Scientist: How does a nanobody grip a surface where greasy isoleucines lie among charged side chains and exposed backbone? That is the problem at this site on an excisionase-family DNA binding domain protein from Caldicellulosiruptor.

The target sequence is MENKKAYTVQEAAKLLSLGKTTIYELIWQNKLKHIKIGRKIIIPETAIQEFIVANTKTNKEWKEEEWNVSIKK

The starting nanobody is DVQLVESGGGLVQPGGSLRLSCAASESSIEGEIMAWYRQGPGEQRELVAVIDSDDDPSYADSVKGRFTISRDNAKNMVYLLMSNLRPEDTAVYYCNRFGGEPWGQGTQVTVSS

This is the structural model for those sequences.
Amino acid sequence: MENKKAYTVQEAAKLLSLGKTTIYELIWQNKLKHIKIGRKIIIPETAIQEFIVANTKTNKEWKEEEWNVSIKK
Amino acid sequence: DVQLVESGGGLVQPGGSLRLSCAASESSIEGEIMAWYRQGPGEQRELVAVIDSDDDPSYADSVKGRFTISRDNAKNMVYLLMSNLRPEDTAVYYCNRFGGEPWGQGTQVTVSS
Repeated sequence: MENKKAYTVQEAAKLLSLGKTTIYELIWQNKLKHIKIGRKIIIPETAIQEFIVANTKTNKEWKEEEWNVSIKK
Repeated sequence: DVQLVESGGGLVQPGGSLRLSCAASESSIEGEIMAWYRQGPGEQRELVAVIDSDDDPSYADSVKGRFTISRDNAKNMVYLLMSNLRPEDTAVYYCNRFGGEPWGQGTQVTVSS
């Protein structure tokens, strides 16, 4: 569970403290990288880390379209 | 750390079947998202099948209905059952965990009449 290399949408939602709908919206908006195979979406650990970095350091670098993402704790 | 060794490849006629095996050691694969990839001559490695942490499988469109991924946690094994094989399935097949360790040598599957 800890130190996983990839996550389902449900697992990513839990990891990021976001709703599943928010994860799907992020994917839809190309704000969270993912791998799609058939109907399944897999979110690599690297995508999680890139998302976290982009959303924790970037208040001075935010663009308006990226602000649509809500990060919940 | 998990180590993964692929086997079960070979030469088969079109329409034939093969079962590939992926033996894991050092660590359990239970609860991991496991995948099979393949790489044809001069091509990029492509994802063909995954089995998620709840043992729910999914497949690339090119192999859906013909390939079946499964796992046996007691034996620490992942399998790829390939049926109705075609020449375009010719590739080196690799087992891996997403974001996992360096690729192994893989196992060659050759489909030729």

Colleague: It has to cover the nonpolar patch while giving the polar groups partners. Every structure and effect on binding we discuss comes from computation rather than experiment.

Scientist: What does S27->M/E32->Q, in the binder's CDR1, do in the first round?

Colleague: Predicted affinity rises, and this becomes the current lead. Neither old residue had a steady contact. Now M27 rests against target E2, Q32 hydrogen-bonds to the backbone of target E2 and N3, and binder R97 gains a salt bridge to E2. Removing a negative charge near E2 may help, though the two mutations share the credit.

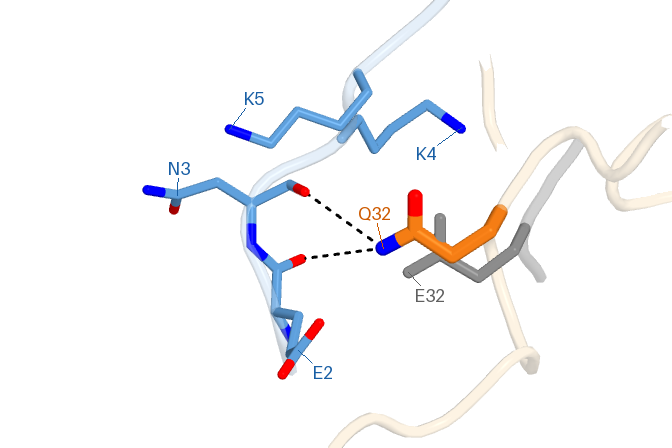
E32->Q beside target E2, N3, K4 and K5, with the old side chain gray, the new one orange and target residues blue. The close-ups each come from a single predicted structure, whose polar contacts are dashed; the description keeps to bonds found in a majority of the models.

Scientist: And G99->R in CDR3?

Colleague: Computed binding goes down, so the lead stands. Glycine only grazed target K5. With arginine the nanobody sits differently, lying against target W28 and H34 and hydrogen-bonding to N30 and the backbone of I27 and W28. Those new contacts apparently don't make up for leaving the original arrangement.

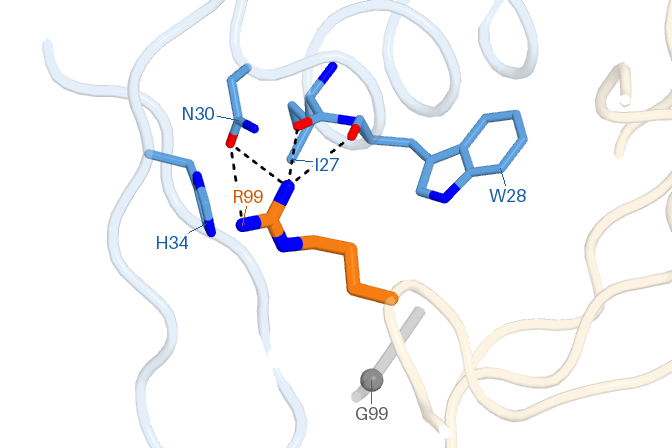
G99->R with target I27, W28, N30 and H34, the old binder overlaid on the new pose.

Scientist: What about I33->V in CDR1?

Colleague: Predicted affinity falls sharply. I33 nestles against target A6, Y7 and I42, whereas the valine variant has no reliable placement. Valine is just one carbon smaller, which suggests this patch needs isoleucine's full reach.

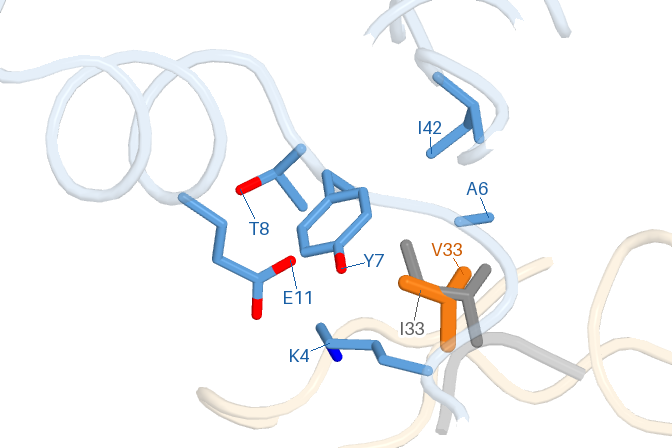
I33->V among target K4, A6, Y7, T8, E11 and I42.

Scientist: How does I29->V/Y59->H/R97->N fare?

Colleague: It is predicted to bind more tightly, and all three mutations join the lead. Binder position 29 has no steady contact either way. In CDR2, H59 loses the backbone hydrogen bond that tyrosine made with target G38. In CDR3, N97 gives up the salt bridge to target E2 and most contact with K5, while binder F98 gains packing against K5. These contacts don't readily explain the gain.

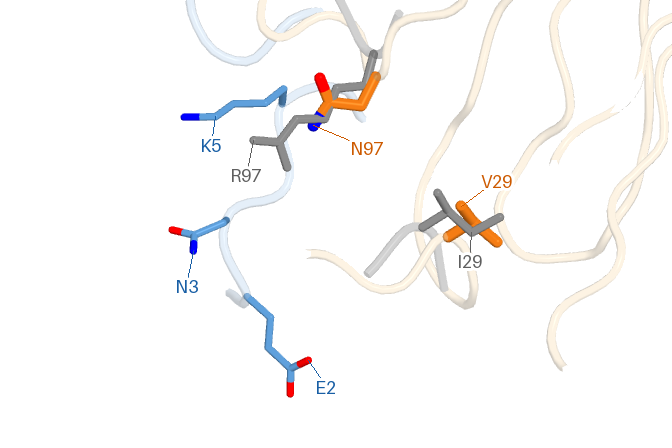
R97->N and I29->V with target E2, N3 and K5.

Scientist: What happens with F98->N?

Colleague: It is expected to reduce affinity greatly. The CDR3 ring lies across target K5, A6, I35 and I42, and without it no convincing complex emerges. A small polar amide probably cannot cover that largely nonpolar surface.

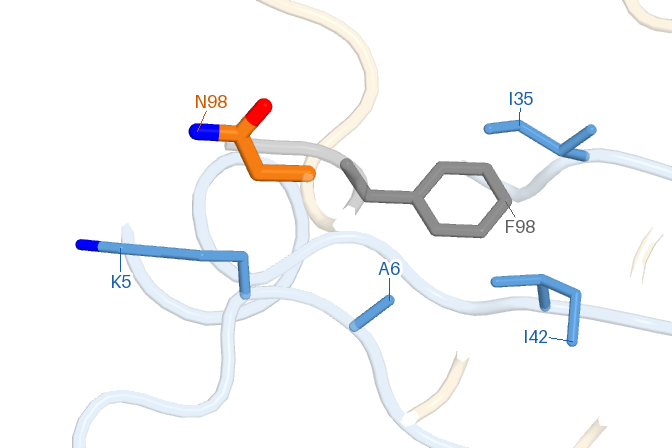
F98->N overlaid on the earlier pose, with target K5, A6, I35 and I42.

Scientist: And D52->N in CDR2?

Colleague: Computed binding drops steeply. D52 touches target T8 and forms a salt bridge with K40, while the variant cannot be placed with confidence. Asparagine is about the same size, so the charge is likely what matters.

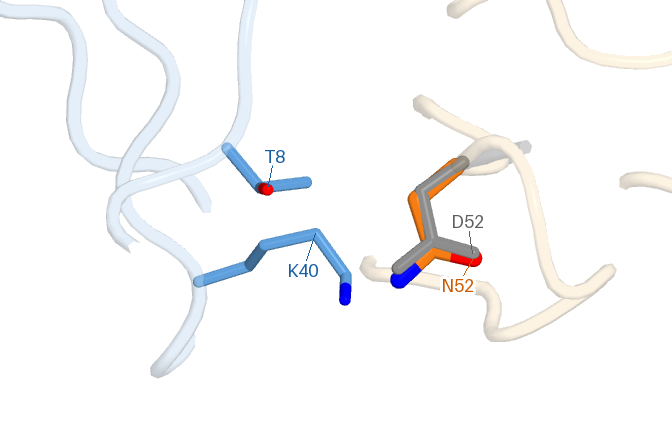
D52->N overlaid on the earlier pose, with target T8 and K40.

Scientist: What comes of H59->Y/N97->R/G99->L?

Colleague: This is predicted to impair binding severely. The three old residues only brushed the target, yet the variant finds no dependable pose. Two mutations restore residues of an earlier lead, casting suspicion on leucine, but this round doesn't isolate it.

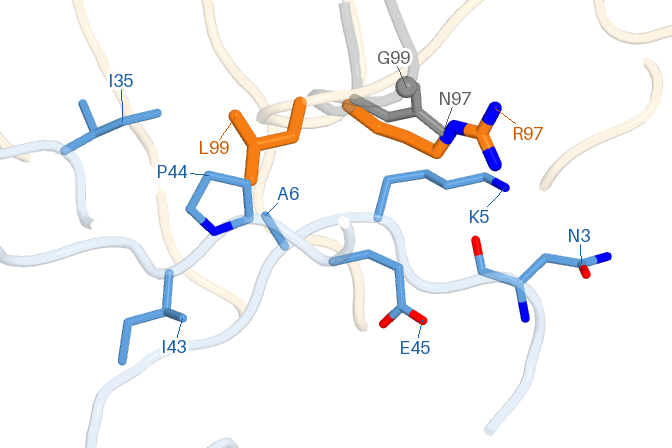
G99->L and N97->R overlaid on the earlier pose, near target N3, K5, A6 and I35.

Scientist: How about V50->L in CDR2?

Colleague: Predicted affinity falls a long way. Either side chain meets target I37 and I42, and binder A60 gains contact with I37, but binder S58 loses its hydrogen bond to the I37 backbone. The extra bulk may nudge CDR2 out of line with that strand.

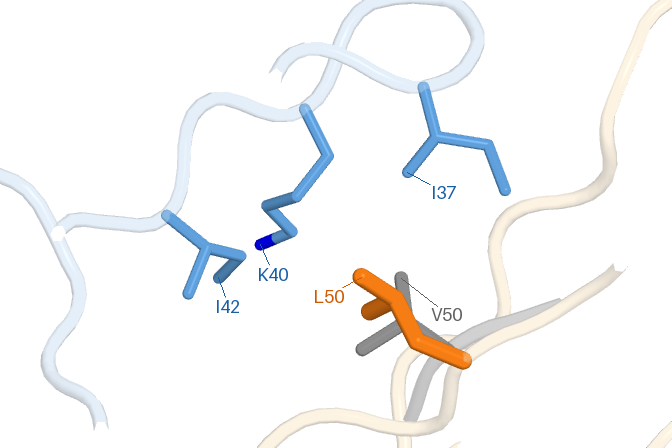
V50->L beside target I37, K40 and I42.

Scientist: What does G99->R do on the current lead?

Colleague: Here computed binding goes up, and the mutation is kept. Where glycine hardly reached target K5, arginine packs against it and forms a salt bridge with target E2. Binder Q32 also picks up a hydrogen bond to the target's N3 backbone. In the earlier attempt binder R97 already paired with E2, so its replacement plausibly frees that spot. A mutation's value can depend on its neighbors.

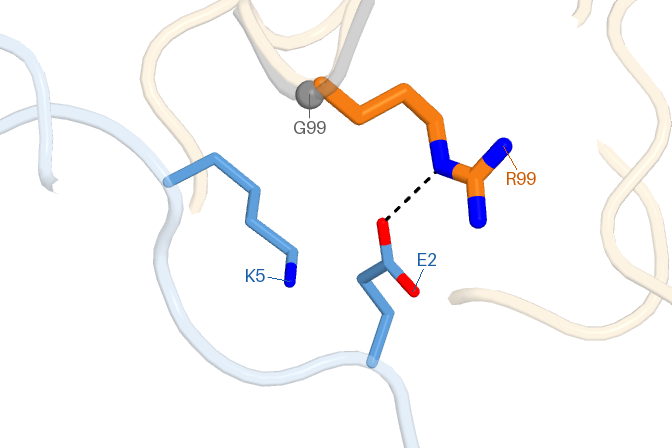
G99->R beside target E2 and K5.

Scientist: And F98->M/R99->W?

Colleague: That pair is predicted to bind far more weakly. It removes both the ring covering target I35 and I42 and the charge paired with target E2, leaving no trustworthy pose. Either loss could be responsible.

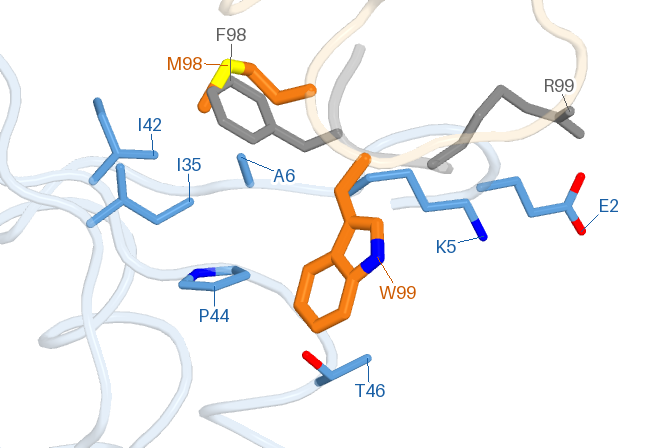
F98->M/R99->W with target E2, K5, A6, I35 and I42.

Scientist: What about I33->N/V50->L?

Colleague: Computed binding goes down sharply. N33 hydrogen-bonds to target E11 and the A6 backbone, but lacks isoleucine's packing with Y7 and I42. L50 reaches target K40 and I42 as well as I37, while binder Q32 and S58 lose their bonds to the target backbone. New polar contacts seem poor compensation, though L50 was already unfavorable alone.

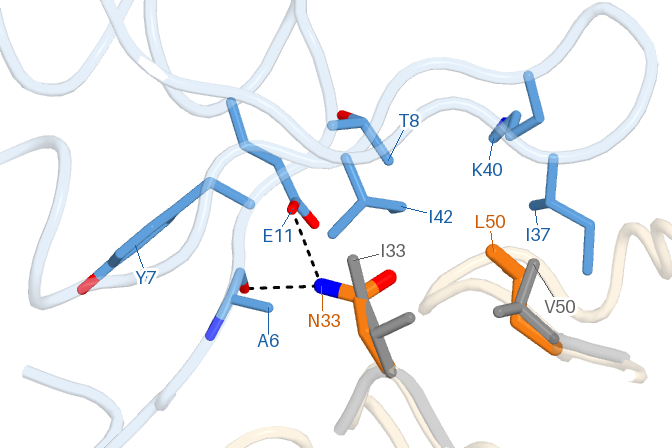
I33->N/V50->L among target A6, Y7, E11, I37, K40 and I42.

Scientist: How does the round with M27->S/S53->D/R99->L go?

Colleague: Predicted affinity falls heavily. The pose shifts, with L99 lying against target I27, W28 and H34, where arginine had engaged E2 and K5. Binder position 53 trades a hydrogen bond to target E11 for a salt bridge to K40, and binder position 27 loses its faint touch on E2. Losing arginine's charge and putting an acid near E11 could both encourage the move.

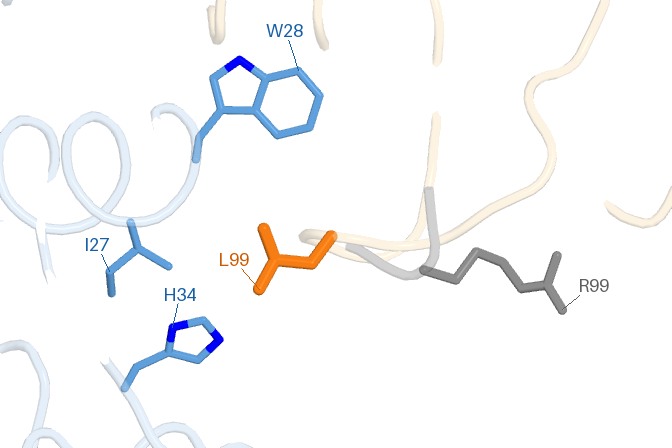
R99->L with target I27, W28 and H34, the old binder overlaid on the new pose.

Scientist: And D52->N/H59->W?

Colleague: It is expected to reduce affinity substantially. No clear binding mode appears. H59 only skimmed target I37 and G38, whereas D52 paired with target K40. D52->N alone had a similar effect, so we learn little about tryptophan.

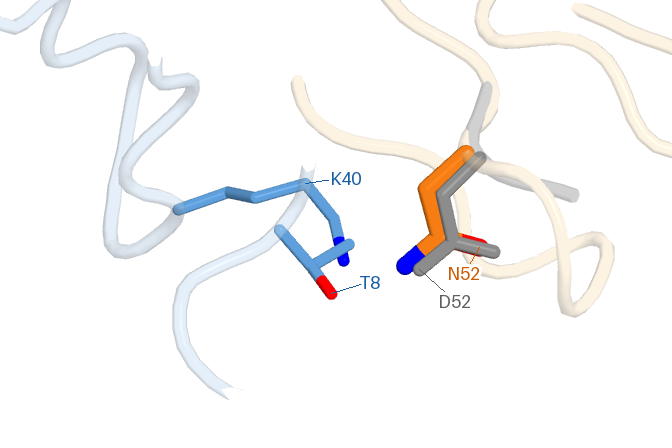
D52->N from the double mutant overlaid on the earlier pose, with target T8 and K40.

Scientist: What does S58->G/F98->L do?

Colleague: The variant is predicted to bind much more weakly. Glycine lacks the hydroxyl that bonded to the backbone of target I37, and leucine keeps target A6 but loses K5, I35 and I42. Binder Q32 also lets go of target N3. Both smaller side chains probably leave gaps.

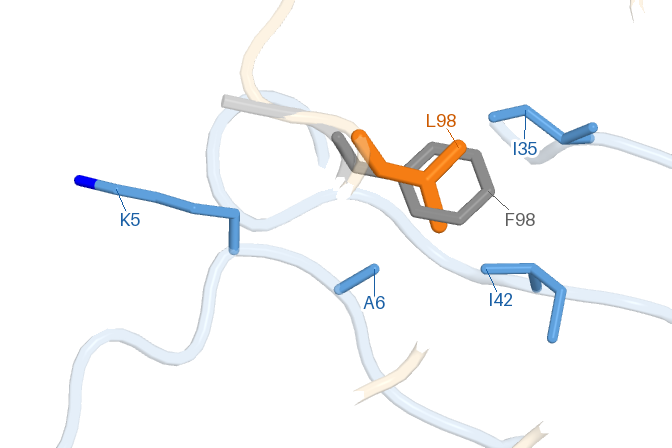
F98->L beside target K5, A6, I35 and I42.

Scientist: How about Q32->E/H59->Y/R99->L?

Colleague: Computed binding plunges, and the nanobody has no credible placement. H59 made little contact, but Q32 and R99 both engaged target E2. Adding an acid and removing a base near that glutamate may create repulsion.

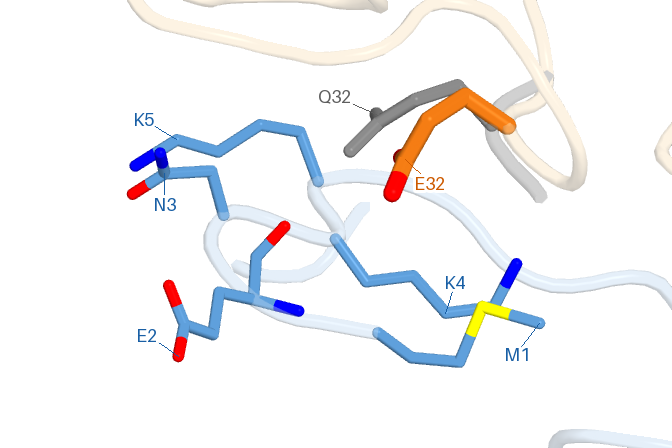
Q32->E with target M1, E2, N3, K4 and K5.

Scientist: And S58->A/R99->Y?

Colleague: This is predicted to impair binding greatly. Alanine sits against target I37 and K40, and tyrosine against target K5, but serine's hydrogen bond and arginine's salt bridge are gone, as are binder Q32's bonds to the target backbone. Packing alone appears insufficient here.

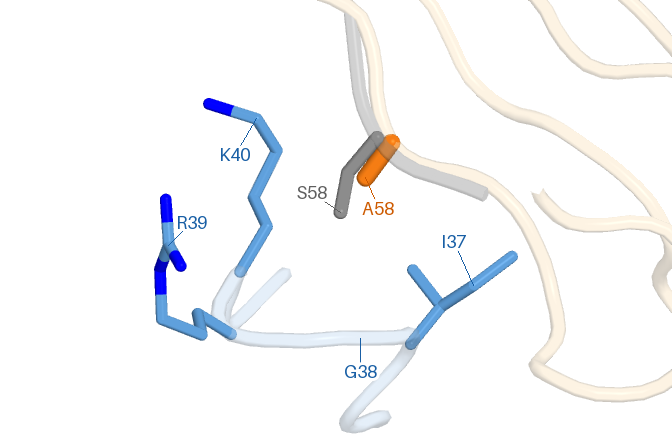
S58->A beside target I37, G38, R39 and K40.

Scientist: What happens with I33->L/S53->E/S58->R?

Colleague: Predicted affinity falls steeply, with no settled pose to inspect. Leucine changes the shape facing target Y7 and I42, glutamate may repel target E11, and arginine may crowd the I37 backbone where serine bonded. Their effects can't be separated.

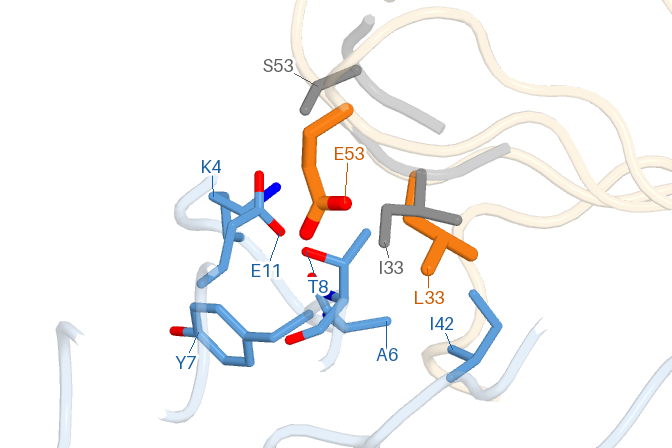
I33->L and S53->E overlaid on the earlier pose, near target A6, Y7, E11 and I42.

Scientist: And Q32->E by itself?

Colleague: Computed binding goes down, so glutamine stays. Glutamate loses the hydrogen bonds to the backbone of target E2 and N3 and merely grazes K4, although binder V50 and D52 gain some packing. Glutamine's amide can donate hydrogen bonds to backbone carbonyls and a carboxylate cannot, which likely explains the preference.

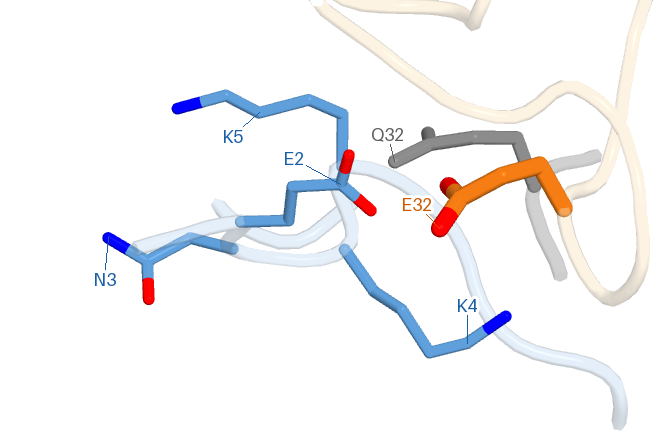
Q32->E beside target E2, N3, K4 and K5.

Scientist: Which design comes out best overall?

Colleague: The one carrying S27->M/I29->V/E32->Q/Y59->H/R97->N/G99->R. It is predicted to bind far more tightly than the start, with moderate confidence in the modelled interface.

Its sequence is DVQLVESGGGLVQPGGSLRLSCAASEMSVEGQIMAWYRQGPGEQRELVAVIDSDDDPSHADSVKGRFTISRDNAKNMVYLLMSNLRPEDTAVYYCNNFRGEPWGQGTQVTVSS

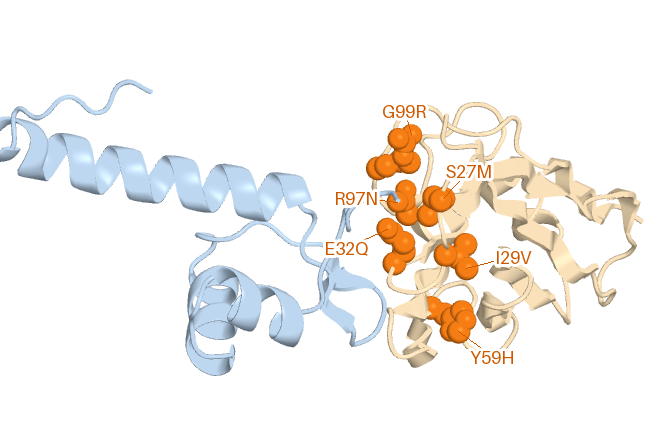
The whole final complex, with the target pale blue, the binder pale orange and side chains that differ from the start as orange spheres.

Scientist: So what does this target want from a binder?

Colleague: The predictions favor a closely fitted nonpolar center: binder I33 against target A6, Y7 and I42, binder F98 across target K5, A6, I35 and I42, and binder L47 and V50 on target I37.

Around it they favor specific polar partners. Binder D52 and D56 pair with target K40, while the small hydroxyls of binder S53 and S58 bond to target E11 and the I37 backbone, respectively. Near target E2, they prefer a neutral amide at binder position 32 and arginine at 99, the latter seen only in a background without arginine at 97.

They argue against shrinking binder I33 or F98, enlarging V50, neutralizing D52 or putting an acid at 32. Combinations that remove the S58 hydroxyl or the R99 charge also lower predicted affinity, even when other contacts take their place.